Q: The target is large ribosomal subunit protein uL24 from Candida albicans: MAKISQDVSSSRSKARKAYFTASSVERRVLLSAPLSKELRQQYNVKSLPIRQNDEVLVVRGSKKGSEGKVNSVYRLKFAIQVDKLQKEKSNGASVPINIHPSKVVITKLHLDKDRKALIQRKGGKAE

The starting design is a nanobody: QVQLVESGGGLVQAGGSLRLSCAASGFISDNSATGWYRQAPGKQRELVAAIRLNGVPGYADFVEGRFTISRGNAKNTVYLQMNSLSVEDTAVYYCATLQIGDDGDLYRYWGQGTQVTVSS

Here is the predicted structure of the unmutated complex.
Amino acid sequence: MAKISQDVSSSRSKARKAYFTASSVERRVLLSAPLSKELRQQYNVKSLPIRQNDEVLVVRGSKKGSEGKVNSVYRLKFAIQVDKLQKEKSNGASVPINIHPSKVVITKLHLDKDRKALIQRKGGKAE
Amino acid sequence: QVQLVESGGGLVQAGGSLRLSCAASGFISDNSATGWYRQAPGKQRELVAAIRLNGVPGYADFVEGRFTISRGNAKNTVYLQMNSLSVEDTAVYYCATLQIGDDGDLYRYWGQGTQVTVSS
Repeated sequence: MAKISQDVSSSRSKARKAYFTASSVERRVLLSAPLSKELRQQYNVKSLPIRQNDEVLVVRGSKKGSEGKVNSVYRLKFAIQVDKLQKEKSNGASVPINIHPSKVVITKLHLDKDRKALIQRKGGKAE
Repeated sequence: QVQLVESGGGLVQAGGSLRLSCAASGFISDNSATGWYRQAPGKQRELVAAIRLNGVPGYADFVEGRFTISRGNAKNTVYLQMNSLSVEDTAVYYCATLQIGDDGDLYRYWGQGTQVTVSS
């Protein structure tokens, strides 16, 4: 892997680099997930950026087959956390698992005014 | 270490079309996207379009409706169909892979670029 011409320290410079390295378009692409077959037929849209309160099915990875509501979307780390999907820390505490959007399919949409507008802009049917 | 080889650039009249292709080799993670950036003289390099391994595409606002990104049968090849080109689309187009590292940071890998020139 070639470095992106950086010559700064890893801890503080990574924070600044991450702050400047991802455009809104890049984030949108990396945080999008496909819709289920039923949703694609209903809304005539193939994919959307994942939102809090969407429901997803995990289709790849160790949690394949799990379903749940999206509790959090970590835009800076390109990951989501799904309700009741947790792992144990070495001290016994349970913490949420970070899941990348490439591993999920959206099975239910959380709809609000902004989401309906997005579906219409993509040429779909809101509702 | 990923290697990207793009082709398909050239000279085209305004209103015309071009199809860019990019063959990628080496390691490409499941949470990556492959696509194109462009850079016109004196301007910043900007994302044009990218497509995830699972086929989810994304486009910059300025290219909506005119360009289509797709993945070939071999999965390691990505195409950008560019229609309705204008002089403002003149730039060097770089194939690129966007990868999310274990640290959550975004890394970009670049091809050598292919010139697209749109004549009026």

How does it sit on the target?

A: Every structure and binding outcome here comes from computation rather than experiment. Numbering is sequential along each chain, not by an antibody scheme.

The nanobody covers a helical stretch of the target, V25 to L30. Framework Y37 and CDR3 R108 hold the target's E26 by a hydrogen bond and a salt bridge, while CDR3 I100 and L106 cover the target's hydrophobic L30 and F78. In CDR2, R52 hydrogen-bonds to target backbone, and V56 rests against target P34 and S47. Binder D30 and D61 pair with target R60 and R28, respectively. This design is our first template, the best so far against which each mutant is compared.

Q: Up, down or flat: how does D30E affect binding?

A: Flat, by prediction, so the template stays. The longer CDR1 acid keeps the salt bridge to target R60, and its backbone hydrogen-bonds to target S102 as the pose shifts. Either acid seems to suit the arginine.

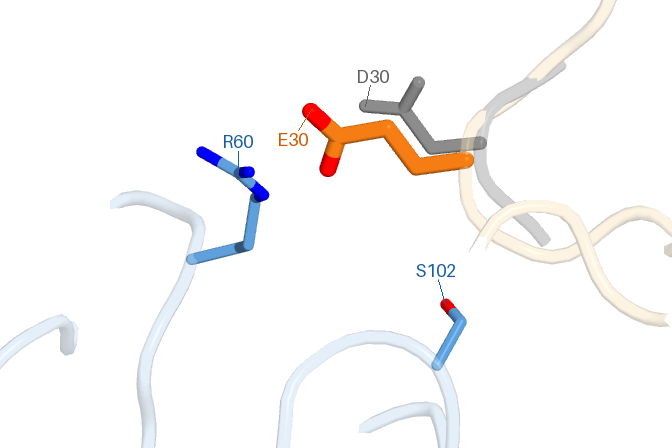
D30E near target R60 and S102, with the old side chain gray, the new one orange and target residues blue. Dashes in these pictures mark polar contacts in a single prediction; the text goes by what most predictions agree on, which may be fewer bonds.

Q: Would the I100L, D103W, Y107D mutant outcompete the template?

A: Plausibly not; they are modelled as evenly matched, and the template stays. In CDR3, L100 keeps target F78 but loses L30, W103 trades a backbone hydrogen bond to target K77 for contact with S11, and D107 leaves target M1. Elsewhere, the shifted pose both gains and loses polar contacts.

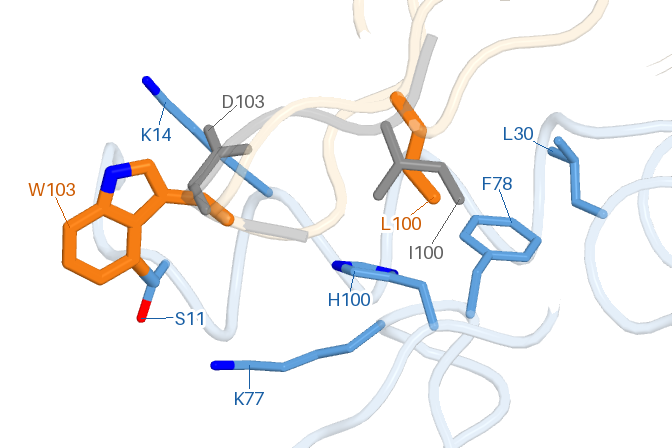
I100L and D103W with target S11, L30, K77 and F78.

Q: Which binds more tightly, the D105S mutant or the template?

A: The mutant, by a slight predicted margin, and it becomes the template. The CDR3 aspartate only grazes target A18 and K77, and serine has no lasting contact. The pose shifts, with binder N31 gaining a hydrogen bond to target H100 and binder D30 losing its salt bridge, so the benefit may be indirect.

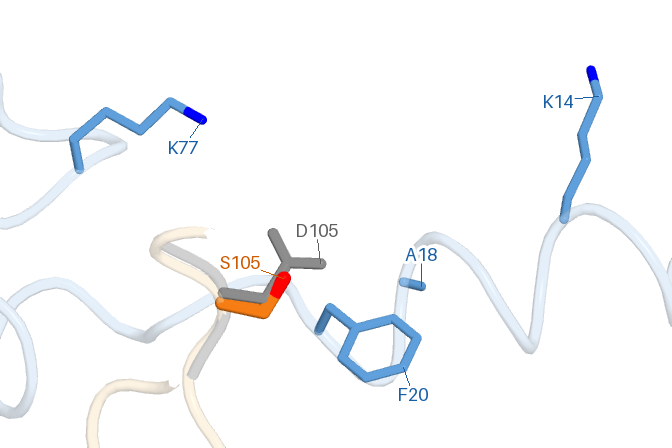
D105S with target A18 and K77.

Q: Do R52N and Y107T leave binding unchanged?

A: No, predicted binding goes up, and both carry forward. Binder R52 hydrogen-bonds to the backbone of target V29, L30 and S32; asparagine keeps only the V29 bond. Binder T107 merely brushes target F20. The pose shifts, bringing binder A33 against target L30 and binder N54 against target P34. A shorter residue at 52 may let the loops settle better, but neither mutation is isolated.

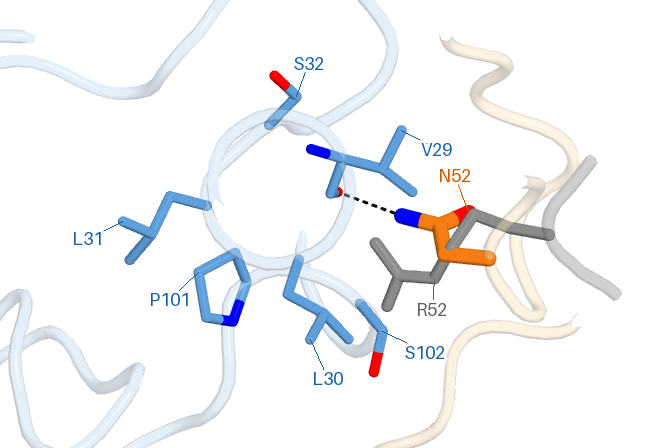
R52N with target V29, L30 and S32.

Q: What is the binding outcome of N54Q, V56H and L106I?

A: Impaired binding is predicted, so the template stays. In CDR2, Q54 loses asparagine's hydrogen bond to target R60, while H56 gains hydrogen bonds to target S32 and S47. Binder I106 still meets target F78. New polar contacts evidently need not help, though the blame cannot be assigned.

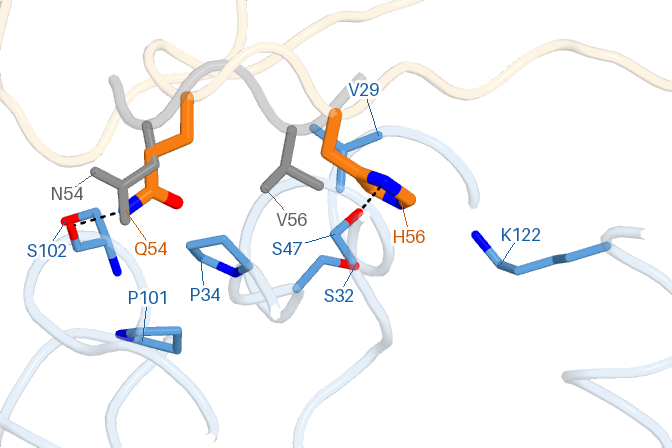
N54Q and V56H with target S32, P34, S47 and S102.

Q: Do A33L, L53Y and I100V damage the interface?

A: No, they are predicted to benefit binding, and all join the template. In CDR1, L33 reaches target E26 and V29 as well as L30. Binder Y53 lies against target R60, where leucine had no steady partner, and binder V100 keeps target L30 and F78. Binder D30 also regains its salt bridge. Fuller coverage of the helix and a ring against arginine are both plausible contributors.

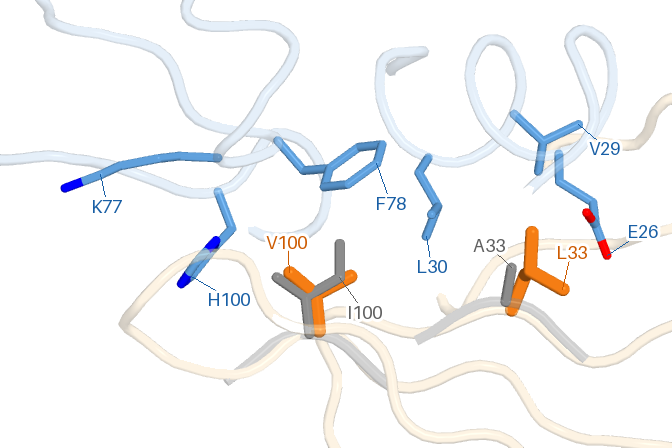
I100V and A33L with target E26, V29, L30 and F78.

Q: Up, down or flat for D30E, Y53F and Q99R?

A: Flat in the predictions, so none is kept. Binder E30 loses the salt bridge to target R60 but retains its backbone bond to target S102. Binder F53 still leans on that arginine, and CDR3 position 99 stays out of steady contact.

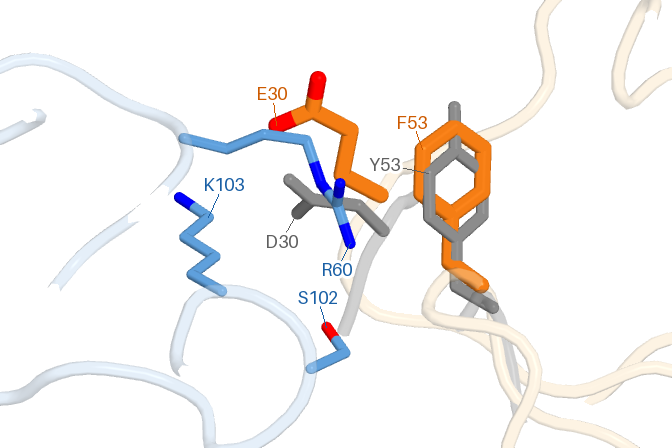
D30E and Y53F with target R60 and S102.

Q: Would the G58L mutant outcompete the template?

A: No, it is predicted to lose by a wide margin and is dropped. This CDR2 glycine skims target V25 and V29. Leucine presses against both, but framework L47 loses target V25 and E26, and binder Y53 loses target R60. The added bulk probably keeps neighbouring residues from seating against the helix.

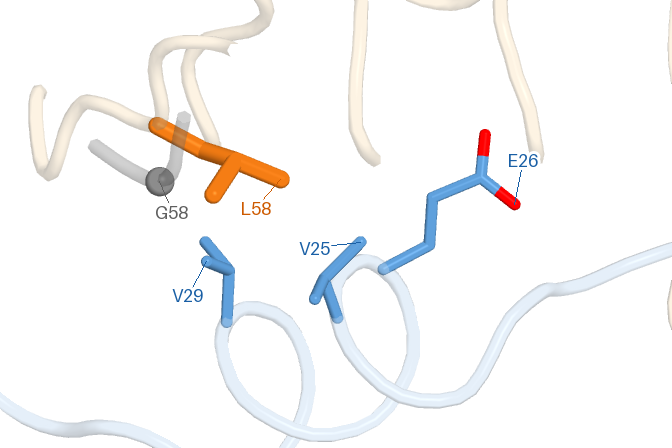
G58L with target V25, E26 and V29.

Q: Which binds more tightly, the Y53M, N54L, V100T mutant or the template?

A: Neither; they are computed to be about equivalent, and the template stays. Binder M53 only grazes target R60. Binder L54 exchanges hydrogen bonds to target R60 and S102 for broader packing, while binder T100 adds a hydrogen bond to target H100. Gains and losses may cancel.

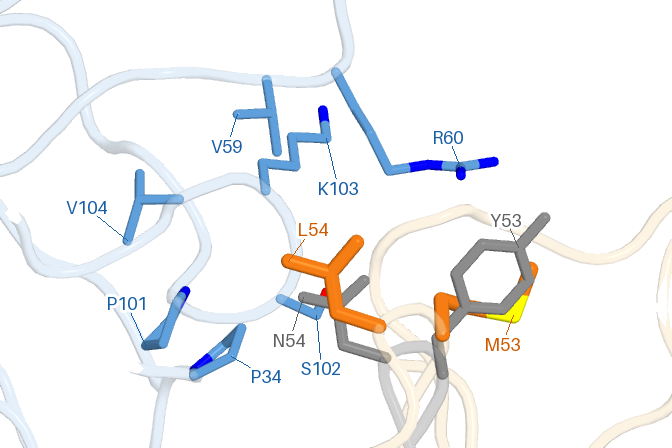
N54L and Y53M with target P34, R60 and S102.

Q: Does N31K leave binding unchanged?

A: Yes, essentially, by prediction, so it is not kept. The CDR1 lysine gives up a hydrogen bond to target H100 but still lies against it and reaches target K103. That bond looks dispensable.

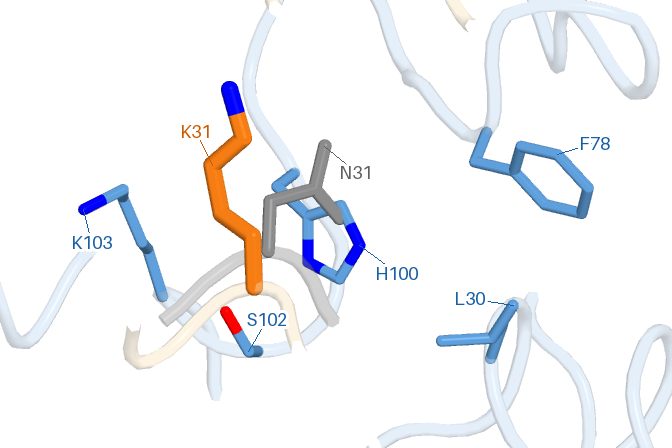
N31K with target H100 and K103.

Q: How would you characterise the outcome of G55D with V56I?

A: Unchanged predicted binding, and an unchanged template. Binder D55 finds no stable partner. Binder I56 adds target S32 and P34 to valine's contacts with A33 and S47, while some contacts elsewhere lapse, including binder Y37's packing against target E26.

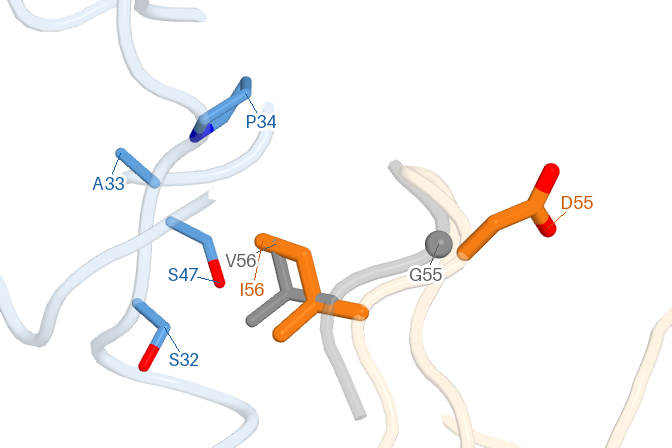
V56I and G55D with target S32, A33, P34 and S47.

Q: Do N31Y and G104D damage the interface?

A: Yes, binding is expected to suffer, and both are dropped. Binder Y31 replaces the hydrogen bond to target H100 with bonds to the backbone of target L30 and F78. In CDR3, D104 forms a salt bridge with target K77, which glycine only brushes. Binder L47 loses target E26, but the contacts do not clearly explain the decline.

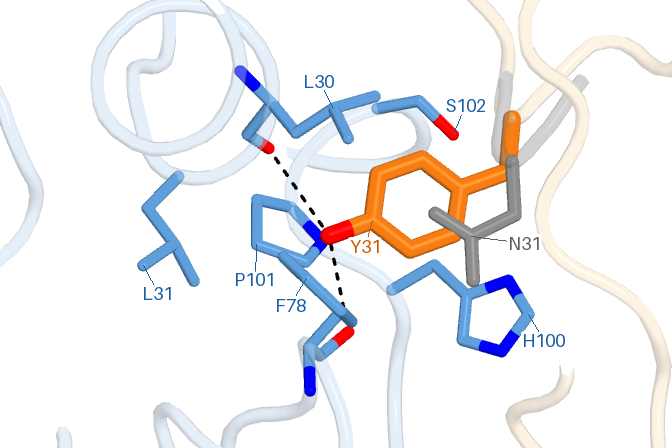
N31Y with target L30, F78 and H100.

Q: Up, down or flat for D30I with V56L?

A: Down, the predictions say, so the template stays. Binder I30 touches target R60 and K103 but cannot form a salt bridge, and binder L56 swaps target A33 for S32. Removing an acid beside positive charges is a plausible cost, though not an isolated one.

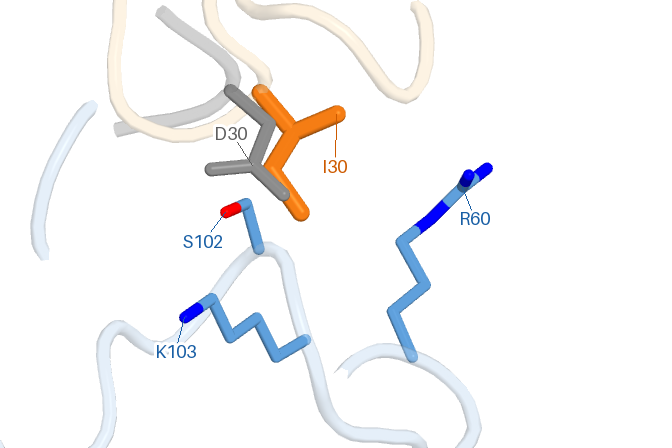
D30I with target R60, S102 and K103.

Q: Would the S29P, V56I, Q99E mutant outcompete the template?

A: Yes, it is predicted to, and it becomes the template. Binder I56 again spreads across target S32, A33, P34 and S47, while binder positions 29 and 99 make no steady contact before or after. Since V56I with G55D is flat, isoleucine cannot simply take the credit. Proline might stiffen CDR1, and glutamate might suit the target's positive charges from a distance.

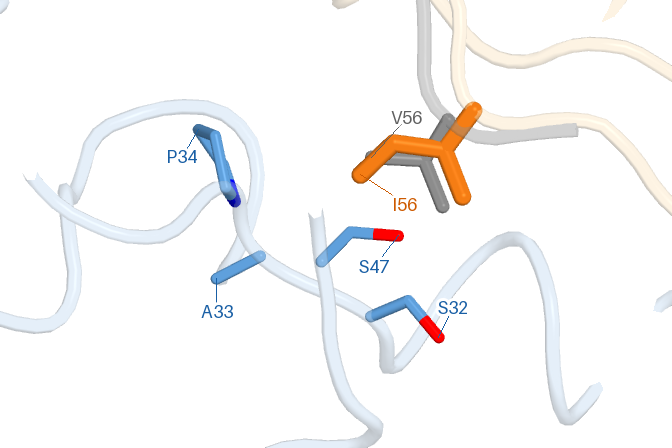
V56I with target S32, A33, P34 and S47.

Q: Which binds more tightly, the L33S, G58I, S105Y mutant or the template?

A: The template, by a large predicted margin, so it stays. Binder S33 loses target E26 and V29, binder I58 presses on target V25, R28 and V29, and binder Y105 gains a hydrogen bond to target Y19. As with G58L, binder L47 loses target E26, suggesting crowding at 58, though the other mutations may contribute.

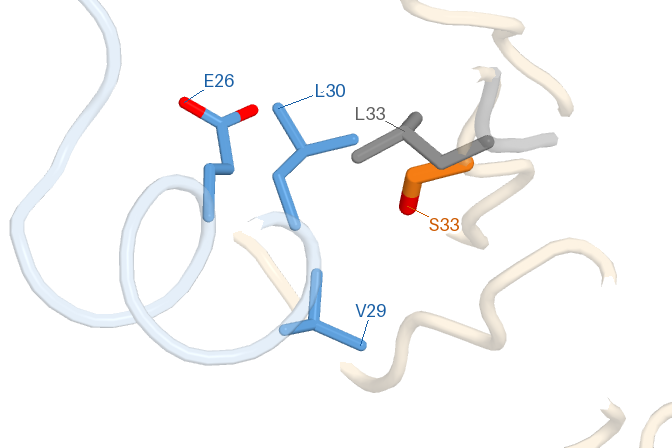
L33S with target E26, V29 and L30.

Q: Do L33A and V100I leave binding unchanged?

A: Yes, modelled binding is about level, and neither is kept. Binder A33 largely withdraws from the helix, while binder I100 adds target H100. Binder A50 and L106 pick up target V29 and L30, respectively, perhaps compensating.

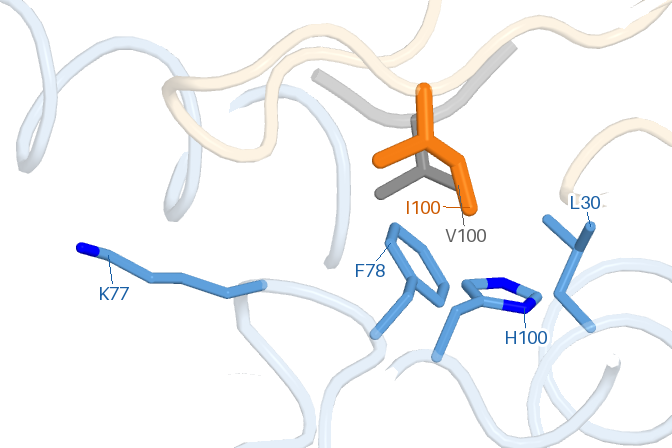
V100I with target L30, F78 and H100.

Q: What is the binding outcome of S32A?

A: Unchanged, as computed, so the template stays. This CDR1 serine only grazes target L30, and alanine has no steady contact, so little seems at stake.

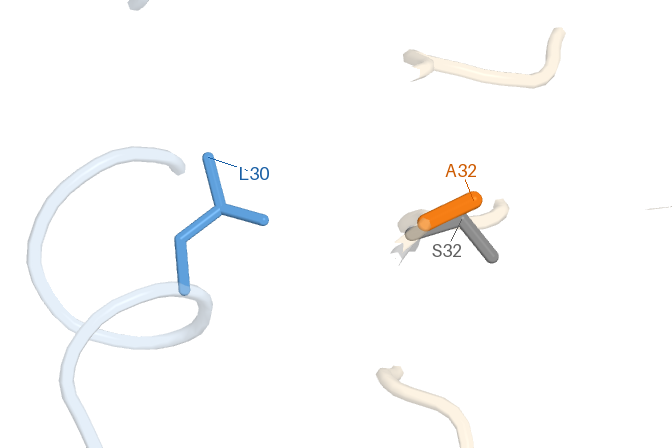
S32A with target L30.

Q: Does Y53F damage the interface?

A: No, binding is expected to hold, and the template keeps tyrosine. Either ring rests against target R60, suggesting that the hydroxyl adds little.

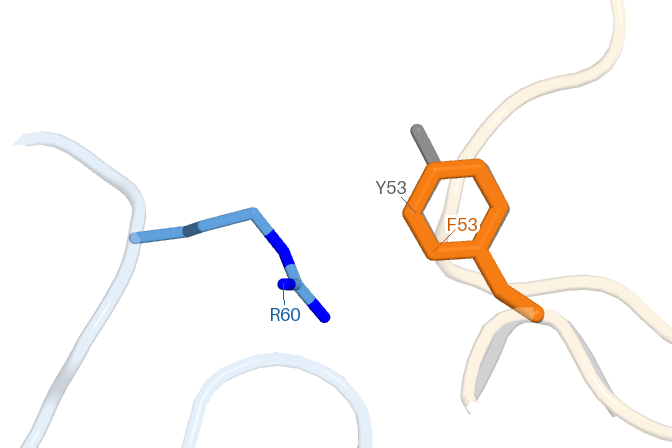
Y53F with target R60.

Q: Up, down or flat for Y53F, E99F and D102Y?

A: Slightly down, by prediction, so none is kept. Binder F53 retains target R60, and CDR3 positions 99 and 102 still lack steady partners. Framework contacts appear with target I4 and Q6, while binder L98 loses target E26. Since Y53F alone is neutral, replacing the two acids with aromatics is the likelier cost.

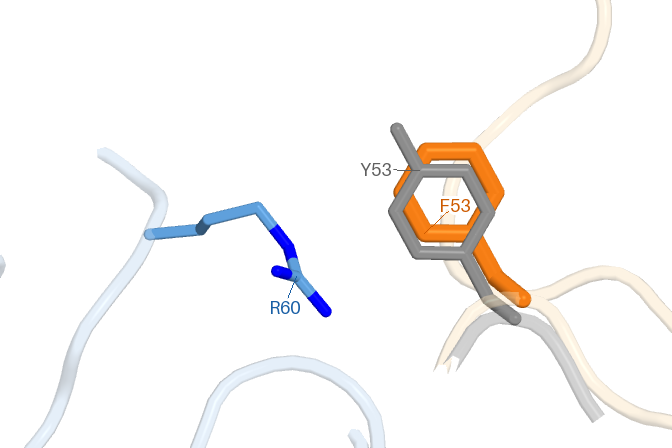
Y53F beside target R60.

Q: Which design is best overall?

A: The one carrying S29P, A33L, R52N, L53Y, V56I, Q99E, I100V, D105S and Y107T: QVQLVESGGGLVQAGGSLRLSCAASGFIPDNSLTGWYRQAPGKQRELVAAINYNGIPGYADFVEGRFTISRGNAKNTVYLQMNSLSVEDTAVYYCATLEVGDDGSLTRYWGQGTQVTVSS

It is predicted to bind far better than the start, with a confidently modelled interface.

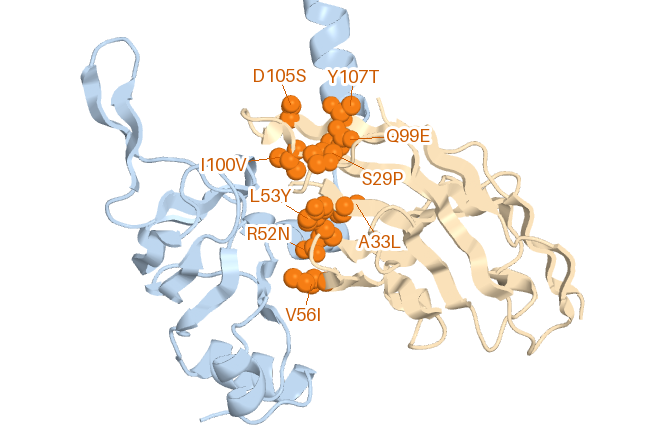
The final complex, with the target pale blue, the binder pale orange and side chains that differ from the start as orange spheres.

Q: What does this target want from a binder?

A: The predictions favor hydrophobic cover for target V25, V29, L30 and F78, supplied by binder L33, L47, V100 and L106, with some latitude in size at 33 and 100. Binder Y37 and R108 give target E26 polar partners, though no mutant tests them. In CDR2, the favored design has a compact N52 bonding to target backbone, N54 bonding to target R60 and S102, and I56 against target S32 to P34. Target R60 is also well served by an acid at binder 30 and accepts tyrosine or phenylalanine at 53.

The predictions argue most strongly against bulk at binder 58, where glycine appears to leave room for the helix. More tentatively, because these mutations come in groups, they disfavor a hydrophobic residue at 30, histidine or leucine at 56, N31Y with G104D, and aromatics replacing the acids at 99 and 102. Added contacts deserve caution whenever they displace the framework from the target's helix.